# Reading a Nanobody Interface on a DUF1934 Domain

The surface covered by this nanobody is a broad, mostly greasy face built from neighboring strands, with several acidic side chains around it. It belongs to a DUF1934 domain-containing protein from Bacillota. The structures and the effects described here were all computed, the effects from scores of the modelled interface, and none was measured in an experiment.

Target sequence: MEKVLIEVIGTQNIDSQFDKTELKTVGTFEELEEKYIIRYKEEQGEGEAPIDVSVVVLKDESVVEMTRDGAISSRLVIERSQRNLCHYGTAYGDILMGISGHSIEHEPNENGGKFSFGYDIDINGALASKNRVKLTYKKKKQPK

Starting nanobody: EVQLVESGGGLVQAGGSLRLSCVASGINISSRFMAWYRQPPGNERDWVATIFRDSTNYADSVKGRFTVSRDNAKNTLYLQMNSLEPEDTATYYCWDFFRFIWGQGTLVTVSS

In silico complex, binder last:
Amino acid sequence: MEKVLIEVIGTQNIDSQFDKTELKTVGTFEELEEKYIIRYKEEQGEGEAPIDVSVVVLKDESVVEMTRDGAISSRLVIERSQRNLCHYGTAYGDILMGISGHSIEHEPNENGGKFSFGYDIDINGALASKNRVKLTYKKKKQPK
Amino acid sequence: EVQLVESGGGLVQAGGSLRLSCVASGINISSRFMAWYRQPPGNERDWVATIFRDSTNYADSVKGRFTVSRDNAKNTLYLQMNSLEPEDTATYYCWDFFRFIWGQGTLVTVSS
Repeated sequence: MEKVLIEVIGTQNIDSQFDKTELKTVGTFEELEEKYIIRYKEEQGEGEAPIDVSVVVLKDESVVEMTRDGAISSRLVIERSQRNLCHYGTAYGDILMGISGHSIEHEPNENGGKFSFGYDIDINGALASKNRVKLTYKKKKQPK
Repeated sequence: EVQLVESGGGLVQAGGSLRLSCVASGINISSRFMAWYRQPPGNERDWVATIFRDSTNYADSVKGRFTVSRDNAKNTLYLQMNSLEPEDTATYYCWDFFRFIWGQGTLVTVSS
């Protein structure tokens, strides 16, 4: 497990309205036998605890699992060329979403790497958003 | 940069009505998946209602009494609460799924 500088850029197209998010923070990077794990925190507004984020990427680039854990929690399974159902934790009825993965890429380098993935979200089959995420991680100490 | 600001809470007698507002800035709410949650004192946040485009869903405890809606011109989400009961007492939060963000909350107190 290694501390890294993280930059996350997300873009969403919601009914032809573009929304872009940018986050720069410190997190952790861990390489296991078959997967990568990136963890960081998303700051909320004043008076709210940060959300704990986990991004797990299989090395064969077939699946990304993104988990947000806060006052409510979500788990998105992004599988290349597949649609997966995702539950949202509502008190009396999970909201079912379809997550259709399009691309998952990892570009490692000497100083860290970049993950890129694209996916669509639908709610009951109705397209809700088209999404892309670019996650750059950089080791704090440069190799020589 | 993106904010959700709830208002319209207050003290109301049982059987009364209240309309909550959630004004969004930095995002356009017109097509977003948004929800109302509430947090009774000393408890966790409970889901109240969800809106996505023209589709709405409600928790069983509020169905028939509460109505979620939005005014796209004002970039505002509403929760109309009728036939209020003491168990509706809570801080009410507006929530946007895509940004995964909350507002500050507005307190509703229903007295018997």

Residues are numbered sequentially along each chain, not by an antibody scheme. In the starting model, the target's strands offered I14, I121, I123, M97 and A128, while I72, Y88 and I95 lay in loops. The target's acidic residues were D15, D19 and E48. The binder met the greasy residues mainly with F33 in CDR1, F52 in CDR2, and W95, F97, F98 and F100 in CDR3. Its R32 and R99 formed salt bridges with D19, and its framework R45 formed one with E48. S31 hydrogen-bonded to D15. Each mutant below was compared with the template, meaning the best design so far.

## 1. F52S and I101L

The first mutant carried two substitutions. In CDR2, F52 packed on the target's I123 and A128, and F52S replaced its ring with a small polar side chain. In CDR3, I101L exchanged one greasy residue for another at a position with no steady target contact. Predicted affinity fell sharply, and the template was kept. The mutant's binding pose could not be modelled reliably, so no new contacts can be described. Serine probably offered too little greasy surface for I123 and A128, though the pair was not separated.

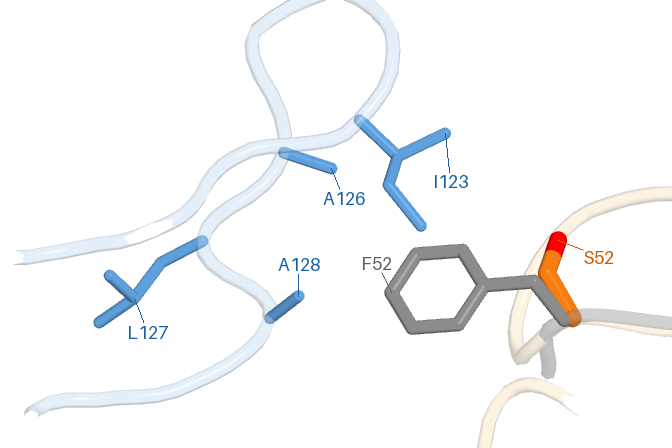
Close-up of F52S laid onto the earlier design's pose, near I123, A126, L127 and A128, with the old side chain gray, the new one orange and the target's residues blue. Here and below, any dashes link polar atoms that lie close in one sampled model; the text counts only contacts that most of the models share.

## 2. F52D and W95F

F52 was substituted again, this time with aspartate, and again the side chain being replaced packed on I123 and A128. Alongside it, W95F changed a CDR3 tryptophan that packed on the target's I72 to a smaller aromatic. The calculation strongly disfavored this mutant, so the template did not change. Its interface could not be placed with any certainty. A likely contributor is the negative charge of D52, which suits a greasy patch poorly; the share due to W95F is unknown.

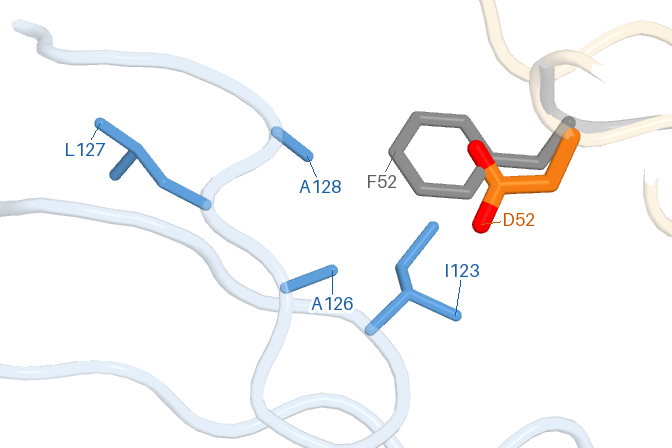
Close-up of F52D laid onto the earlier design's pose, with I123, A126, L127 and A128 of the target.

## 3. F33D and W95L

F33, in CDR1, packed on the target's I95, M97 and I123, and F33D put an acid there. W95L replaced the CDR3 tryptophan over I72 with a greasy but non-aromatic side chain. The pair was predicted to destabilize the complex severely, and the template carried on unaltered. No trustworthy pose emerged to show what the new residues touched. Charge placed among I95, M97 and I123 is a plausible cause, but W95L may have added to the loss.

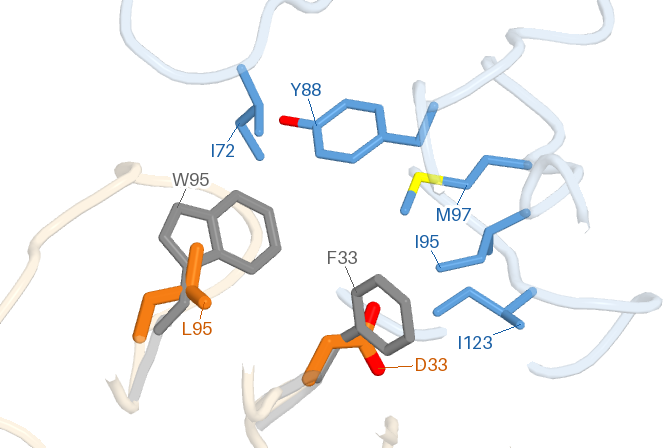
Close-up of F33D and W95L laid onto the earlier design's pose, with I72, Y88, I95, M97 and I123 of the target.

## 4. S30R and S31G

Two neighboring serines in CDR1 were substituted. S30 had no steady contact with the target, whereas S31 hydrogen-bonded to D15 and packed against it. S30R introduced a long, positively charged side chain, and S31G removed a side chain altogether. Predicted affinity rose, and this mutant became the new template. R30 formed a salt bridge with D15, hydrogen-bonded to that residue's backbone and packed on Q17, while G31 made only marginal contact with I14 and D15. Elsewhere, F33 lost its packing on M97, and F97 lost Y88 and I121. The gain probably reflects the new pairing of opposite charges, although the separate effect of S31G was not isolated.

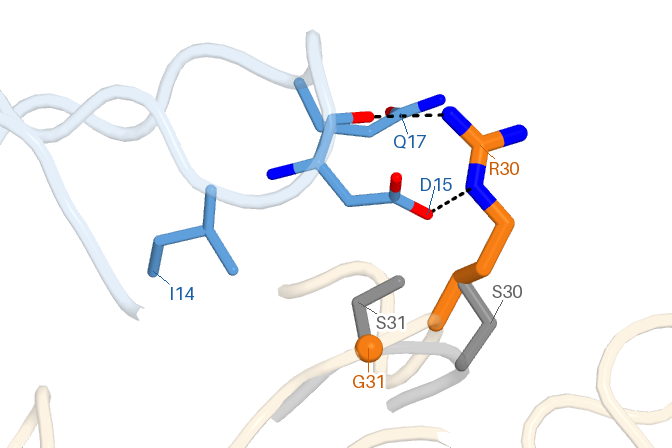
Close-up of S30R and S31G, with I14, D15 and Q17 of the target.

## 5. F97I and F100I

Both substitutions exchanged a CDR3 phenylalanine for isoleucine. In the template, F97 packed on the target's Y92 and M97, and F100 reached I51, R68, I72, S73 and S74. The double mutant was predicted to bind far more weakly, and the template was retained. The whole pose shifted. I97 now packed on Y88 and I95, while I100 kept only I72. Framework contacts went too: Y37 lost I72 and its hydrogen bond to the backbone of A91, and W47 lost G93. Isoleucine is greasy but smaller than phenylalanine and not aromatic, which may explain the shrunken contact at position 100.

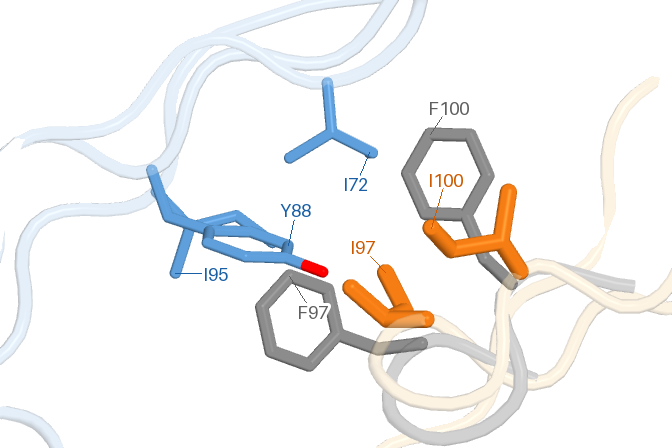
Close-up of F97I and F100I, with the old binder laid onto the new pose, near I72, Y88 and I95 of the target.

## 6. F52Q and F98N

Here one substitution fell in CDR2 and one in CDR3. F52 packed on I123, A126 and A128 in the current template, and F98 on Q12, I14, A128 and S129. F52Q and F98N replaced both rings with polar, uncharged side chains. Predicted affinity was much lower, and the mutant was not carried forward. The model gave no dependable arrangement of the new side chains. Both changes exposed greasy target residues to polar groups, a probable reason for the loss, but the damage cannot be divided between them.

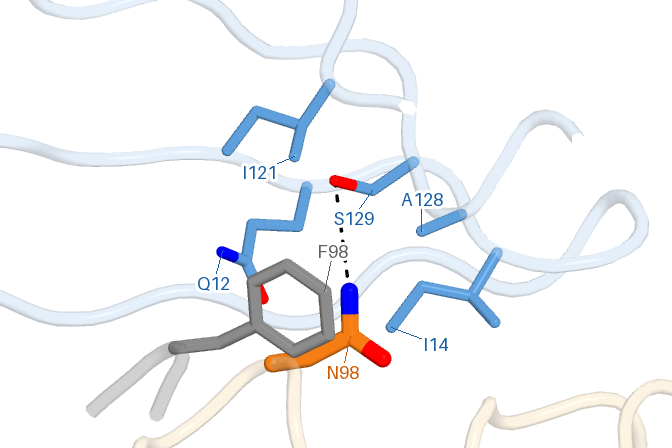
Close-up of F98N, with Q12, I14, I121, A128 and S129 of the target.

## 7. F98Y and F100L

F98Y added a hydroxyl group to the CDR3 ring that packed on Q12, I14, A128 and S129. F100L replaced the ring that packed on I51, R68, I72, S73 and S74. This combination was heavily disfavored by the calculation, leaving the template in place. Y98 held every packing contact of its predecessor and gained a hydrogen bond to the backbone of A128. L100, by contrast, packed only on R68. R30 also lost its hydrogen bond to the backbone of D15. The contacts point toward the smaller, non-aromatic leucine as the weaker part, but tyrosine was not tested alone.

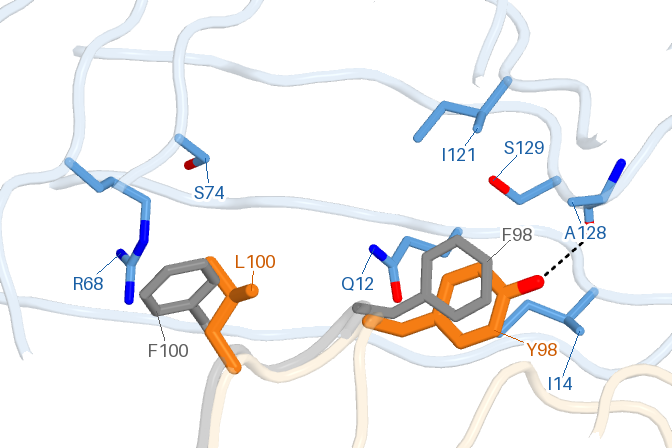
Close-up of F98Y and F100L, with Q12, I14, R68, S74, I121, A128 and S129 of the target.

## 8. F98S and R99E

Adjacent CDR3 residues were changed. F98 packed on Q12, I14, A128 and S129. R99 formed a salt bridge with D19, hydrogen-bonded to the backbone of K20 and packed on T21. F98S removed the ring, and R99E reversed the charge. The mutant was predicted to destabilize the complex by a large margin, and the template stood. Its contacts could not be resolved. Glutamate facing D19 would set like charges against each other, a likely penalty on top of the lost ring.

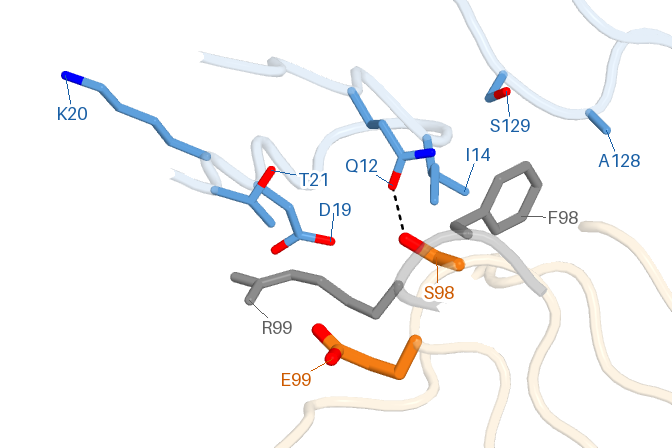
Close-up of F98S and R99E, with Q12, I14, D19, K20, T21, A128 and S129 of the target.

## 9. R32I and F100I

In CDR1, R32 packed on I14 and formed a salt bridge with D19; R32I kept a greasy side chain but gave up the charge. In CDR3, F100I again replaced the ring resting on I51, R68, I72, S73 and S74. Predicted affinity dropped steeply, so the earlier template continued. No reliable pose was available for comparison. Isoleucine cannot pair with D19, which probably contributed, together with the smaller residue at position 100.

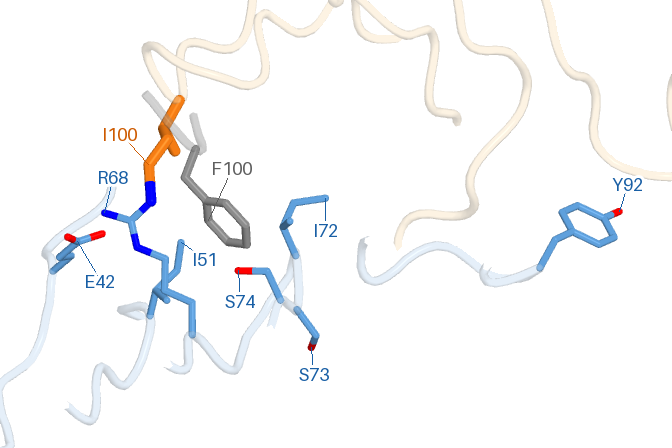
Close-up of F100I, with E42, I51, R68, I72, S73, S74 and Y92 of the target.

## 10. F52D and F100H

Aspartate returned at position 52, where F52 packed on I123, A126 and A128. F100H placed a more polar aromatic ring where phenylalanine had touched I51, R68, I72, S73 and S74. The calculation ranked this mutant far below the template, which was not replaced. The pose moved. D52 still touched I123 and A128 but not A126, and H100 contacted R68 alone, through packing and a hydrogen bond. R30 lost its packing on Q17 and its hydrogen bond to the backbone of D15. One hydrogen bond probably could not repay the greasy contact given up around position 100.

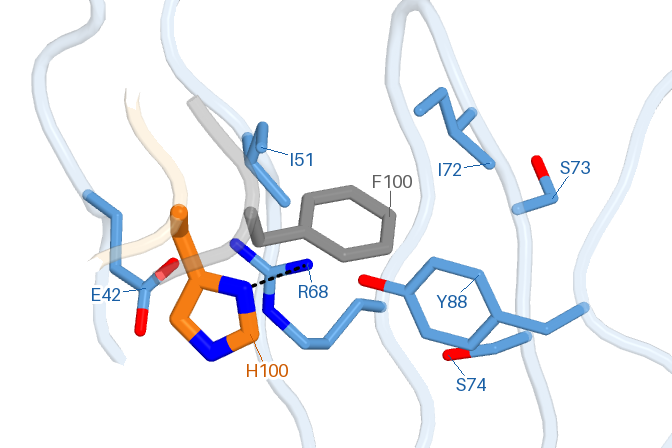
Close-up of F100H, with E42, I51, R68, I72, S73, S74 and Y88 of the target.

## 11. I29L and F52W

I29L was a conservative change in CDR1, at a position without steady target contact. F52W enlarged the CDR2 aromatic that packed on I123, A126 and A128. The mutant was predicted to stabilize the complex, and it replaced the template. L29 still made no steady contact, and W52 packed on the same three residues as F52. Around them, R32 gained a hydrogen bond to Q12, F33 regained M97, and Y37 gained a hydrogen bond to T90. R30 lost its hydrogen bond to the backbone of D15, and W95 lost Y92. Tryptophan's larger greasy surface may have helped, but the unchanged contact list at position 52 does not prove it.

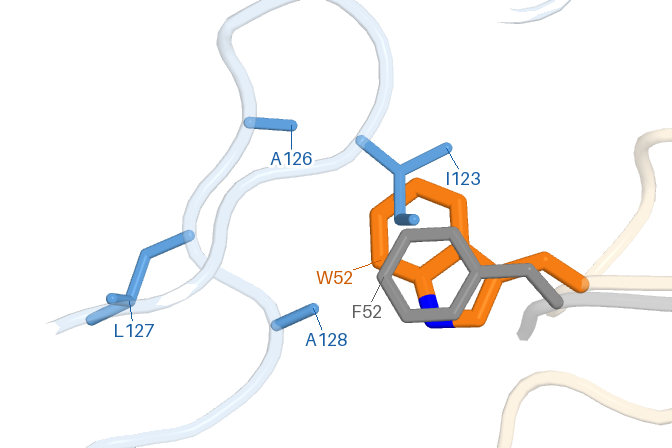
Close-up of F52W, with I123, A126, L127 and A128 of the target.

## 12. R30Q and R32Y

Both CDR1 arginines were substituted. R30 formed a salt bridge with D15 and packed on Q17. R32 hydrogen-bonded to Q12, packed on I14 and formed a salt bridge with D19. R30Q and R32Y removed both positive charges. Predicted affinity was lower, a plain loss rather than a drastic one, and the template was kept. Q30 made only loose contact with I14, D15 and Q17, while Y32 still packed on I14 and hydrogen-bonded to D19. The loss of two salt bridges is the likeliest reason.

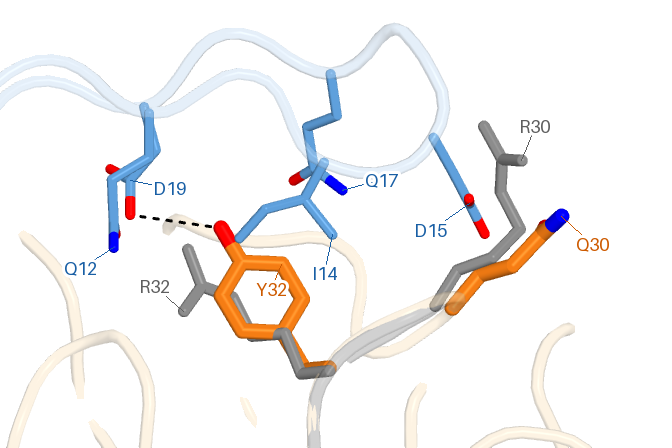
Close-up of R30Q and R32Y, with Q12, I14, D15, Q17 and D19 of the target.

## 13. R32K and F97W

R32K preserved the positive charge in CDR1, where R32 met Q12, I14 and D19. F97W enlarged a CDR3 aromatic that packed on Y88 and Y92 and whose backbone hydrogen-bonded to Y88. Predicted affinity fell a long way, and the template went forward unchanged. K32 kept I14 and the salt bridge with D19 but lost the hydrogen bond to Q12. W97 packed on Y88, M97 and I121, without the backbone hydrogen bond. Y37 also lost its contacts with T90. These modest changes do not fully explain so large a fall; the bulk of W97 may have fitted poorly.

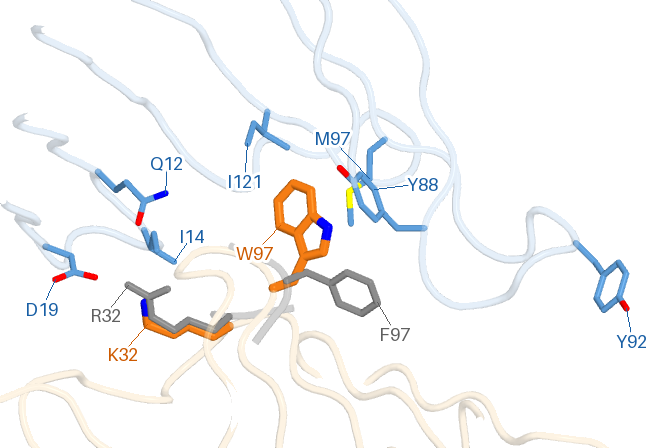
Close-up of R32K and F97W, with Q12, I14, D19, Y88, Y92, M97 and I121 of the target.

## 14. F97G and F100V

Two CDR3 rings were cut back. F97 packed on Y88 and Y92, with its backbone hydrogen-bonded to Y88, and F100 packed on I51, R68, I72, S74 and Y88. F97G left no side chain, and F100V left a small greasy one. The mutant was very strongly disfavored, so the template remained. G97 had only slight contact with Y88 and M97. V100 packed on Y88 alone, though its backbone hydrogen-bonded to R68. The salt bridge between R45 and E48 also disappeared. Loss of greasy, aromatic surface at both positions is the probable cause.

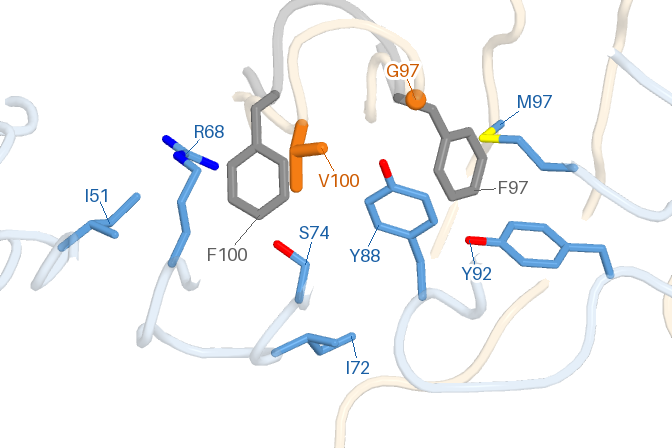
Close-up of F97G and F100V, with I51, R68, I72, S74, Y88, Y92 and M97 of the target.

## 15. N28K and R32G

N28, in CDR1, hydrogen-bonded to Q17 and packed on it. Nearby, R32 contacted Q12, I14 and D19. N28K added a positive charge, while R32G removed one along with the whole side chain. The pair was predicted to weaken binding, clearly but not severely, and was not adopted. K28 still packed on Q17 but lost the hydrogen bond. G32 just grazed I14. R30 gained a hydrogen bond to the backbone of D15, whereas R99 lost its packing on T21. The missing salt bridge with D19 probably mattered, and the added lysine did not make up for it.

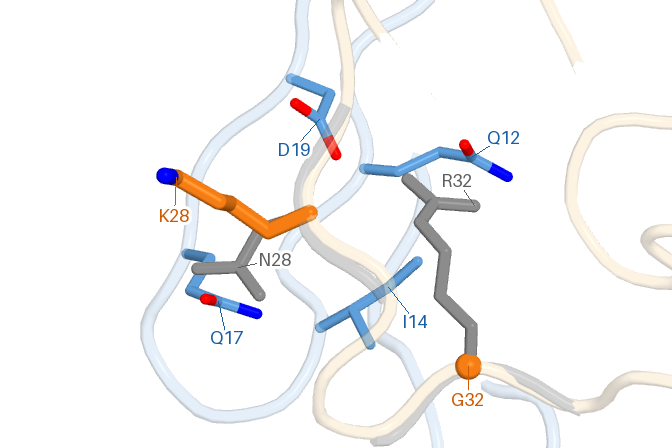
Close-up of N28K and R32G, with Q12, I14, Q17 and D19 of the target.

## 16. R30K and F33H

R30K retained the charge of a CDR1 residue that formed a salt bridge with D15 and packed on Q17. F33H put a more polar ring where F33 packed on Y92, I95, M97 and I123. A large drop in predicted affinity followed, and the template was left as it was. The new contacts could not be modelled dependably. Histidine's polarity may have suited the greasy pocket badly, but the pair does not show how well lysine served at position 30.

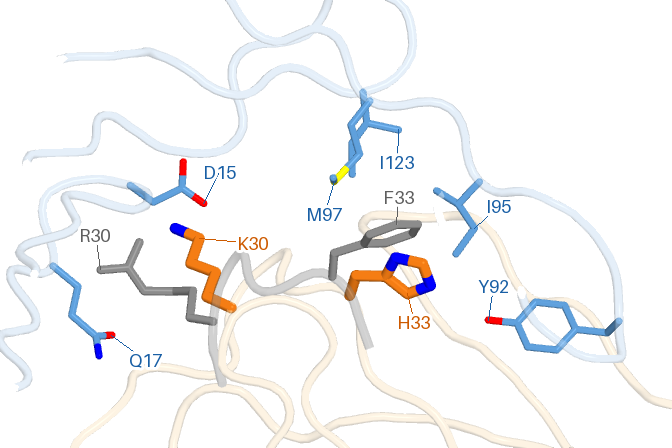
Close-up of R30K and F33H, with D15, Q17, Y92, I95, M97 and I123 of the target.

## 17. R30S and W52F

Both substitutions restored residues of the starting design. R30 held D15 through a salt bridge and packed on Q17, and W52 packed on I123, A126 and A128. R30S removed the charge, and W52F reduced the ring. The calculation placed this mutant far below the template, which again was retained. S30 had little contact beyond a brush with I14, and F52 lost A126. R32 lost its hydrogen bond to Q12, and Y37 its contacts with T90. The vanished salt bridge and smaller aromatic surface both offer likely reasons, with no way to rank them.

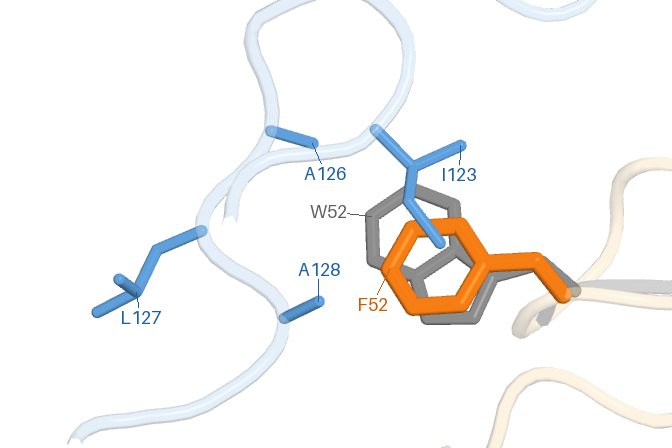
Close-up of W52F, with I123, A126, L127 and A128 of the target.

## The overall best design

The best design was the mutant from section 11, which carried I29L, S30R, S31G and F52W relative to the start. Its predicted affinity was far higher than that of the starting nanobody, and its interface was modelled with confidence. Whether it binds in reality remains unknown.

Final design: EVQLVESGGGLVQAGGSLRLSCVASGINLRGRFMAWYRQPPGNERDWVATIWRDSTNYADSVKGRFTVSRDNAKNTLYLQMNSLEPEDTATYYCWDFFRFIWGQGTLVTVSS

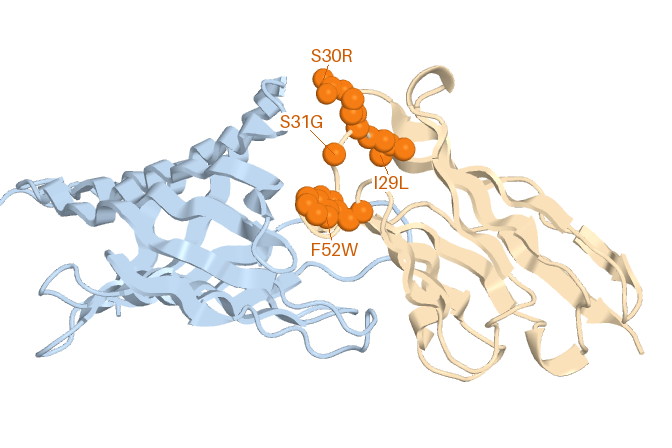
The whole final complex, with the target pale blue, the binder pale orange and the side chains that differ from the start shown as orange spheres.

## What this target wants from a binder

The predictions favored broad aromatic side chains over the target's greasy face. At position 52, tryptophan met I123, A126 and A128 and appeared in the best design; serine, aspartate and glutamine all appeared in mutants that fared far worse. At position 100, phenylalanine spanned I51, R68, I72 and S74, and every mutant with isoleucine, leucine, valine or histidine there lost heavily. F33 and F98 also appeared best left as phenylalanine, although F98Y kept its contacts and deserves a separate test. F97 tolerated neither reduction nor enlargement in the pairs tried. W95 is less certain, because both of its replacements came with a charged substitution elsewhere.

Around that face, the predictions favored positive charge opposite acid: R30 near D15, and R32 and R99 near D19. R45 near E48 fits the same pattern but was never substituted. Removing charge at position 30 or 32 accompanied losses of varying size, and lysine's value at either place remains unresolved.

What the predictions advise against is acidic or small polar side chains facing the greasy residues, acid facing D19, and trimming of the CDR3 aromatics. Since every mutant changed two positions, these lessons describe patterns across pairs, not the proven effect of any single residue.